# Reshaping a minibinder against an L,D-transpeptidase family protein

The target is an L,D-transpeptidase family protein from Polymorphobacter fuscus.

Target sequence: MTLFASLSAGTVEAFNEAVPAVFGRAGTIAADAKREGDGASPIGAWPVRAALLRPDRMAAPATALPWRWLRADDGWSDDAADPAYNRPVRHPHRFGAERLWRDDGAYDIIIVLGHNDRPPLAPLGSAIFFHCTRPDRRPTQGCVAVDRPVLARWLDRLQPGDRLVIAP

Starting binder sequence: MDFFEKFKEAYDKKDKEEIRRLMREFVKENSGLTVVQMLKLVEKRAKEAGLTKDQQTVLFEFLAKAVDELSN

A model of the two together, with the target as the first chain:
Amino acid sequence: MTLFASLSAGTVEAFNEAVPAVFGRAGTIAADAKREGDGASPIGAWPVRAALLRPDRMAAPATALPWRWLRADDGWSDDAADPAYNRPVRHPHRFGAERLWRDDGAYDIIIVLGHNDRPPLAPLGSAIFFHCTRPDRRPTQGCVAVDRPVLARWLDRLQPGDRLVIAP
Amino acid sequence: MDFFEKFKEAYDKKDKEEIRRLMREFVKENSGLTVVQMLKLVEKRAKEAGLTKDQQTVLFEFLAKAVDELSN
């Protein structure tokens, strides 16, 4: 299954639905030009790898994806100096790392994408996820987001080998 | 030789420049479509042509790049 995220349309289309989507604050960028902190969503076709899910906000999904419950101390390294750059880590962590346990619901469902992960190369970008919108629906720092009810429905239908295409 | 046969051949040869050329040609020929319409059209035809999941990933990567290069 292929999911189509288009900045010009402002949508992600999948499973015969087109839904509003939020992209990076800087729009889209060619993947080979992407750098850590640029705020842009990388153009390309990104494998769906796994899901990280809030145990306090949902029941176990009926997904075929590899998945686990998110933990309160889960992080994701976005520090170019970190040997664990663009990999999951646990806080406390001696390098910079995003905290994944958020109060705003944005990371209630995190779909991990295959961007800059085989192997991760600093500073070519990190933590490009497909996740839930924030209540204010503000732009992301490069991720793609759709509303939680939509993403929860789609999660049950996602499979290994699915991909998110990010296009202008 | 049709577009998907040319694509499969270029994929097997790891000929990225030919893949890029094919995608740019496709985008130009279908410039009346929106980005989403083009992506969905290509998905349908790639499945009909029997492209593997790995071939489709490369196809969409280069298609999205071609859309970007030729837009604006």

All structures and binding effects described here are computed predictions, and none is an experimental finding.

## The binder's third and fourth helices

The first step pairs E43S with A64K, and the combination is predicted to be strongly unfavorable for binding. In the starting binder, E43 on helix 3 rests against target F4, and A64 on helix 4 against target A167. The variant has no reliable bound position. Lysine may be too large for an alanine-to-alanine contact, but either mutation could be responsible.

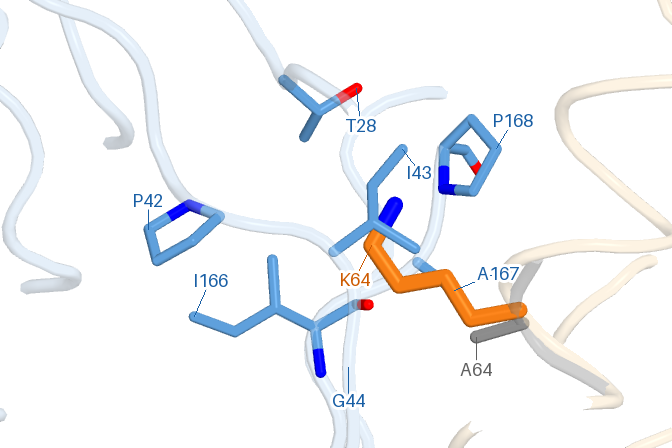
A64K is laid onto the earlier pose near target I43, A167 and P168, with the old side chain gray, the new one orange and target residues blue. The close-ups each come from a single predicted structure, whose polar contacts are dashed; the text counts only contacts that most of the models share.

The E43Q variant is predicted to bind far less tightly than the starting design, and it too cannot be placed with confidence. Glutamine keeps nearly the shape of glutamate, so packing against target F4 does not explain the loss. The carboxylate itself probably matters.

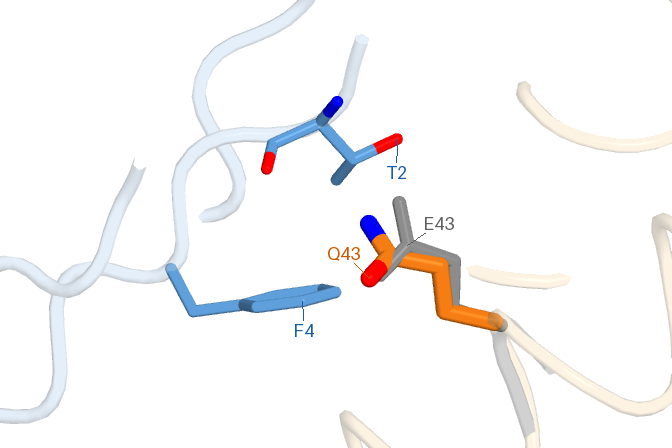
E43Q is overlaid on the earlier pose beside target T2 and F4.

With L39I and V67R, binding is expected to fall steeply from the starting level. Binder L39 normally contacts target F4, and V67 contacts target P168; the variant gives no convincing complex. Isoleucine branches closer to the backbone and arginine brings charge to a nonpolar contact, so either could spoil the fit.

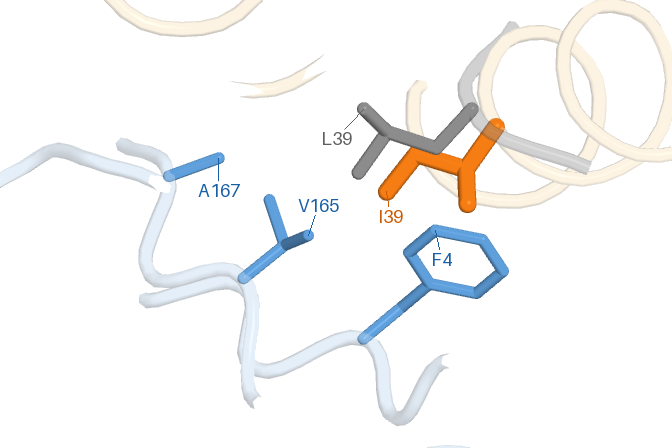
L39I is overlaid on the earlier pose near target F4, V165 and A167.

## Helix 1, behind the interface

Following F3L, the complex is predicted to be more stable, and this becomes the best design so far. Neither phenylalanine nor leucine at this helix 1 position keeps a steady contact with the target, so contacts do not explain the gain. An adjustment in the binder's own packing is one possibility.

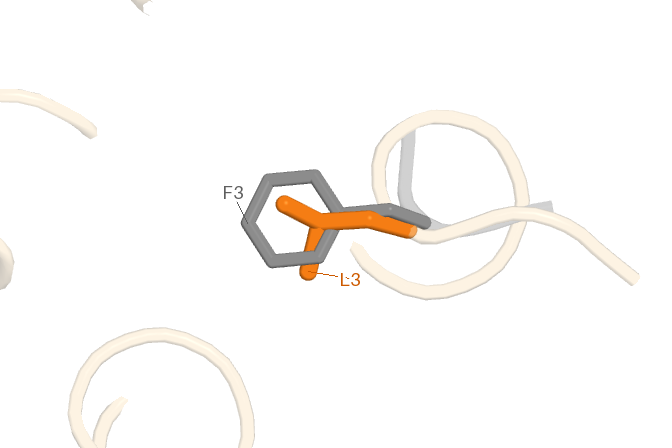
F3L is shown on the binder, with no target residue close enough to draw.

## Facing the target's strands

The binder with V36R and Q56W added should bind much less avidly than the F3L design. Beforehand, binder V36 only grazes target S6, A9 and E13, while Q56 brushes target T2 and R163. Afterwards there is no dependable bound arrangement. A light contact may not mean there is room for a large side chain, although the two mutations cannot be separated.

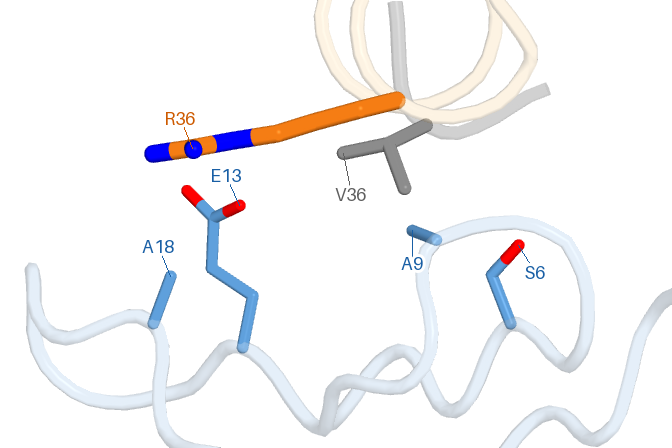
V36R is overlaid on the earlier pose near target S6, A9 and E13.

With E43R installed, the F3L design is predicted to become a far inferior binder. The glutamate that lies against target F4 gives way to a longer, positive side chain, and the model no longer settles on a complex. Taken with E43Q, this suggests a preference for negative charge.

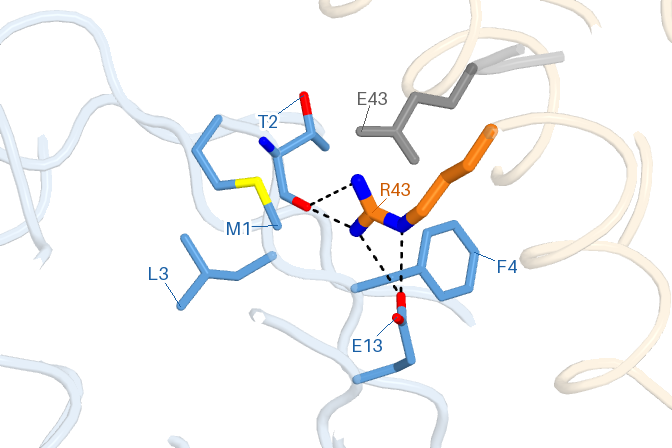
E43R is shown with target T2, F4 and E13.

Together, F60M and K65L on helix 4 are predicted to be favorable for binding, and both join F3L in the best design so far. Binder F60 covers target T2, F4 and V165, whereas M60 lies against R163 and V165. Binder K65 hardly reaches target I43, but L65 packs against both I43 and A30, a nonpolar loop patch that suits leucine.

Helix 3 adjusts as well. Binder V36 gains target F4, L39 gains target V165, and E43 trades its F4 contact for a hydrogen bond to target T2. The leucine contact is an appealing explanation, but this step isolates neither mutation.

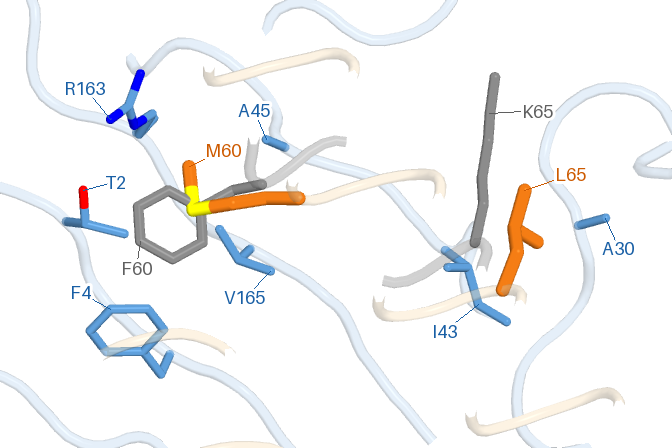
F60M and K65L are shown with target F4, A30, I43, R163 and V165.

## Around the target's C-terminal strand

The variant carrying V36N and D68R is predicted to bind far less tightly than the best design so far. Binder V36 now packs against target F4, and D68 against target I43 and P168, but the variant has no trustworthy placement. Asparagine makes a nonpolar contact polar, while arginine adds length and reverses a charge; either might be the cause.

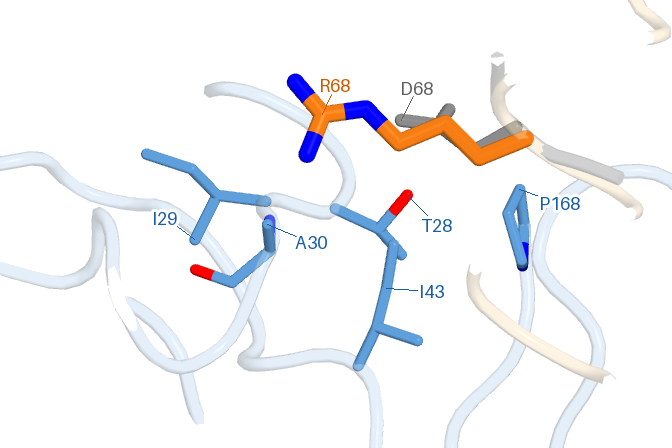
D68R is shown near target T28, I43 and P168.

Once E43R and A64R are introduced, binding is expected to decrease sharply. In the best design so far, binder E43 has both its hydrogen bond to target T2 and a salt bridge to target R163, so arginine would face a like charge. The other arginine replaces a methyl group set against target A167. No clear complex emerges, which fits repulsion, crowding or both.

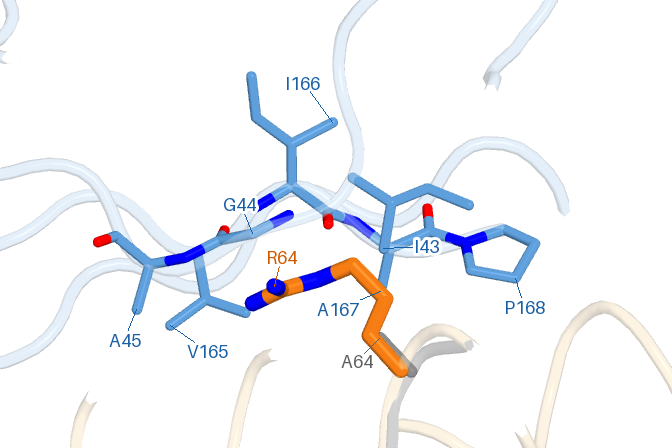
A64R is overlaid on the earlier pose near target G44, V165 and A167.

After E43K and A64G, the modelled complex is much less stable, and its geometry is uncertain. Lysine again puts positive charge where binder E43 pairs with target R163. Glycine removes the methyl that meets target A167 and tends to loosen helices, though its cost cannot be read apart from the lysine's.

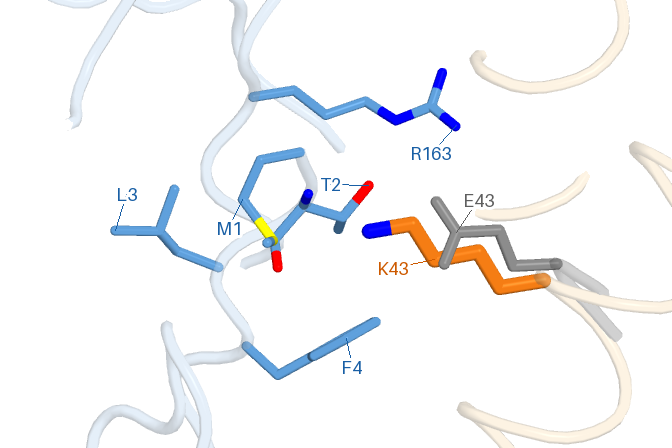
E43K is overlaid on the earlier pose beside target T2, F4 and R163.

The binder with V35F should bind far less avidly than the best design so far. Binder V35 on helix 3 sits against target A167, whereas phenylalanine only skims P168. Binder A64 loses its own contact with A167 too, suggesting that the ring props apart a closely fitted region.

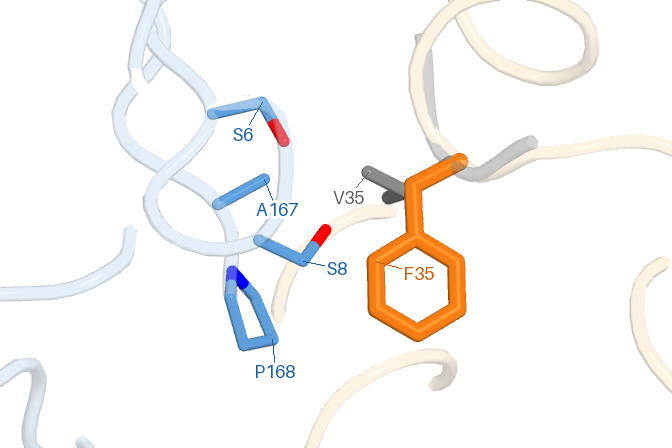
V35F is shown with target S6, S8, A167 and P168.

## Target R163 and the neighboring surface

With E43A, Q56W and L65Y in place, the design is predicted to be a much poorer binder. Each new residue finds a partner: A43 meets target F4, W56 spreads over target T2, R163 and V165, and Y65 keeps the leucine's contacts with target A30 and I43.

However, E43's hydrogen bond and salt bridge disappear, as does Q56's hydrogen bond to target R163. Binder V36, T57 and M60 also lose their packing against target F4, A45 and R163, respectively. The added aromatic surface apparently does not repay these losses.

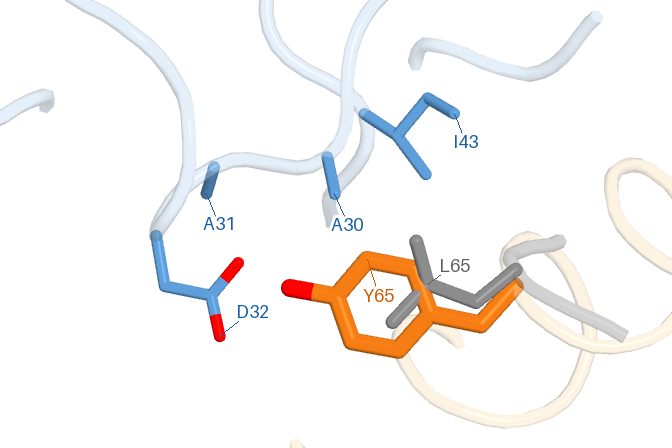
L65Y is shown beside target A30, A31, D32 and I43.

T57R is computed to be strongly unfavorable for binding. Binder T57 contacts target A45, and arginine keeps that contact while also lying against target R163. R163 in turn loses its salt bridge to binder E43 and its packing with M60. A second positive group probably disturbs the arrangement around this arginine.

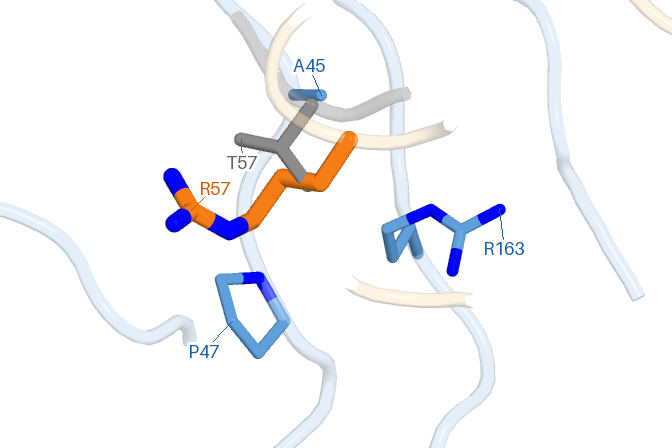
T57R is shown with target A45, P47 and R163.

The variant with V36N, V67E and D68T is predicted to bind far less tightly than the best design so far. The original residues contact target F4, P168, and both I43 and P168, respectively; their replacements cannot be placed reliably. Making two valines polar plausibly costs nonpolar packing. V36N has now appeared in two poor variants, but never alone.

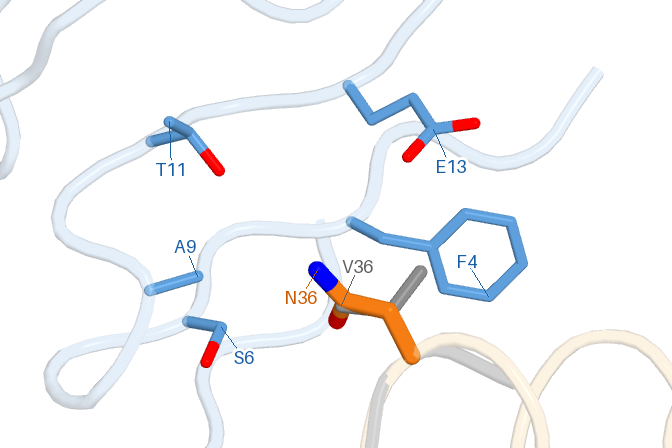
V36N is overlaid on the earlier pose near target F4, S6 and E13.

With M60E, binding is expected to decrease, though less drastically than in the preceding step. Methionine packs against target R163 and V165; glutamate keeps V165 and forms a salt bridge with R163. Meanwhile R163 loses its bridge to binder E43 and its hydrogen bond to Q56. One ion pair thus replaces another, and a charge ends up against a valine, which is probably costly.

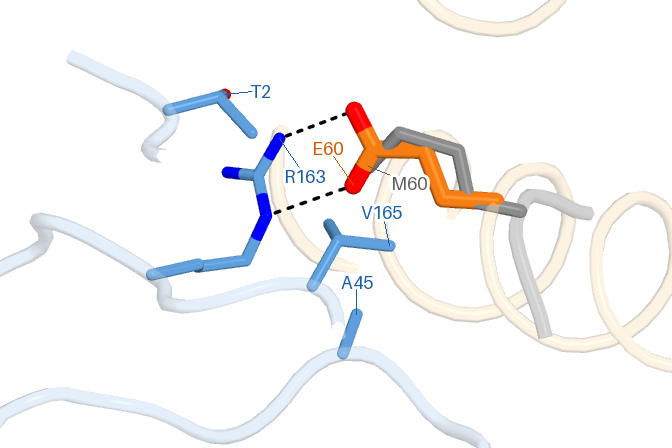
M60E is shown with target T2, A45, R163 and V165.

## Along helix 4

Following A64R alone, the complex is predicted to be far less stable. Alanine fits against target A167, while the arginine variant has no well-defined bound position. Binder E43 is intact this time, so the mutation at 64 is enough to do the damage, most likely through lack of space.

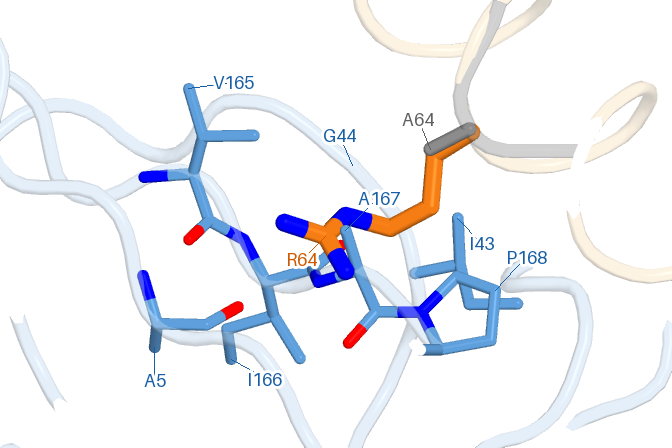
A64R is overlaid on the earlier pose among target I43, G44, I166 and A167.

The binder with E43S, K44A and A64Y should bind much less avidly than the best design so far, and the model offers no credible complex. Serine cannot reproduce E43's salt bridge to target R163, and tyrosine brings a large ring toward target A167. Binder K44 has no persistent target contact, so its part is unclear.

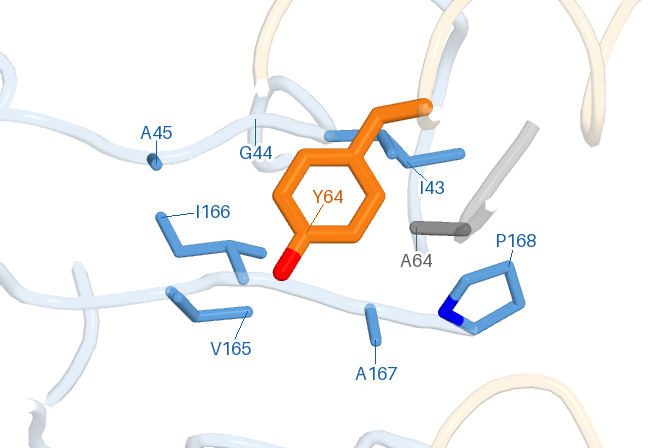
A64Y is shown near target I43, G44, V165 and A167.

With T57D, M60F and D68Q installed, the design is predicted to be a superior binder, and all three mutations are kept. Binder D57 retains target A45 and adds packing and a salt bridge with R163. The restored F60 leaves target R163 and again covers T2, F4 and V165. Q68 keeps the contacts with target I43 and P168 and adds hydrogen bonding to T28, including its backbone.

Binder E43 regains target F4 but loses its bridge to R163, while V36 loses F4 and Q56 loses its hydrogen bond to R163. Those same R163 interactions disappear with M60E, so they seem replaceable. Position 57 may simply be a better home for an acid than position 60, although the gain belongs to the three mutations together.

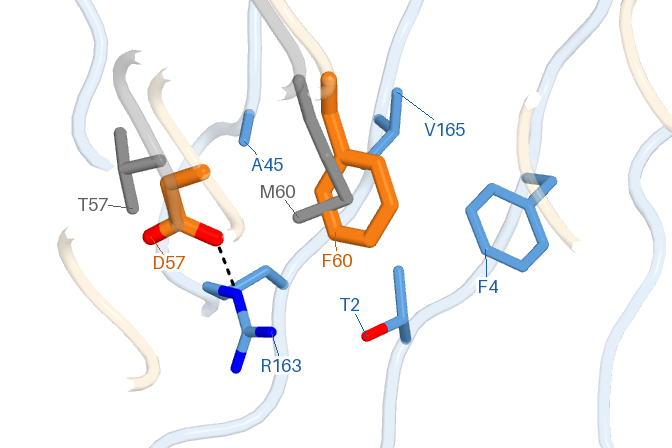
M60F and T57D are shown with target T2, F4, A45, R163 and V165.

## The whole interface

The best design overall carries F3L, T57D, K65L and D68Q, with position 60 back at phenylalanine. It is predicted to bind far better than the starting design, and its interface is modelled with confidence.

Final binder sequence: MDLFEKFKEAYDKKDKEEIRRLMREFVKENSGLTVVQMLKLVEKRAKEAGLTKDQQDVLFEFLALAVQELSN

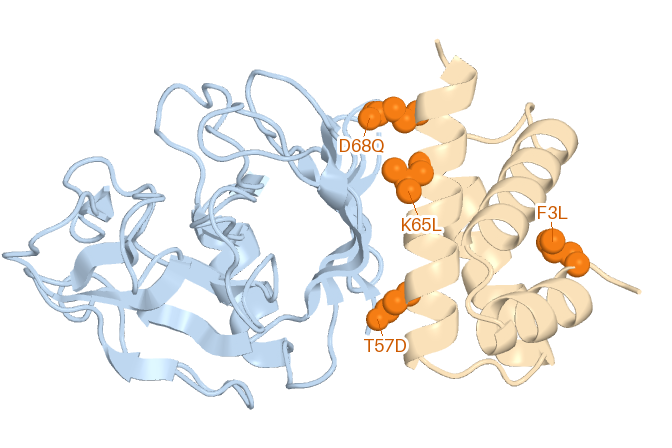
The final complex is shown with the target pale blue, the binder pale orange and the side chains that differ from the start as orange spheres.

The predictions favor a nonpolar center laid across the target's strands by helices 3 and 4. Binder L39 and F60 cover target F4 and V165, with methionine also workable at 60. Near target A167, they favor compact side chains, valine at 35 and alanine at 64. Toward the loops, the favored design has V67 against target P168, L65 against target A30 and I43, and Q68 hydrogen bonding to target T28, though none of these is tested alone. Away from the interface, leucine is preferred to phenylalanine at binder position 3.

Around that center, the predictions favor complementary polar groups: glutamate at 43 beside target T2 and F4, and aspartate at 57 paired with target R163. Binder K40 bridges to target E13, while K53 sits against R163 despite their like charges; neither lysine is varied.

The predictions argue against replacing E43, even with glutamine, and against arginine at 57, glutamate at 60, and bulky side chains at 35 or 64. Polar or charged replacements for V36 and V67 also look risky, though that evidence comes only from combined mutations.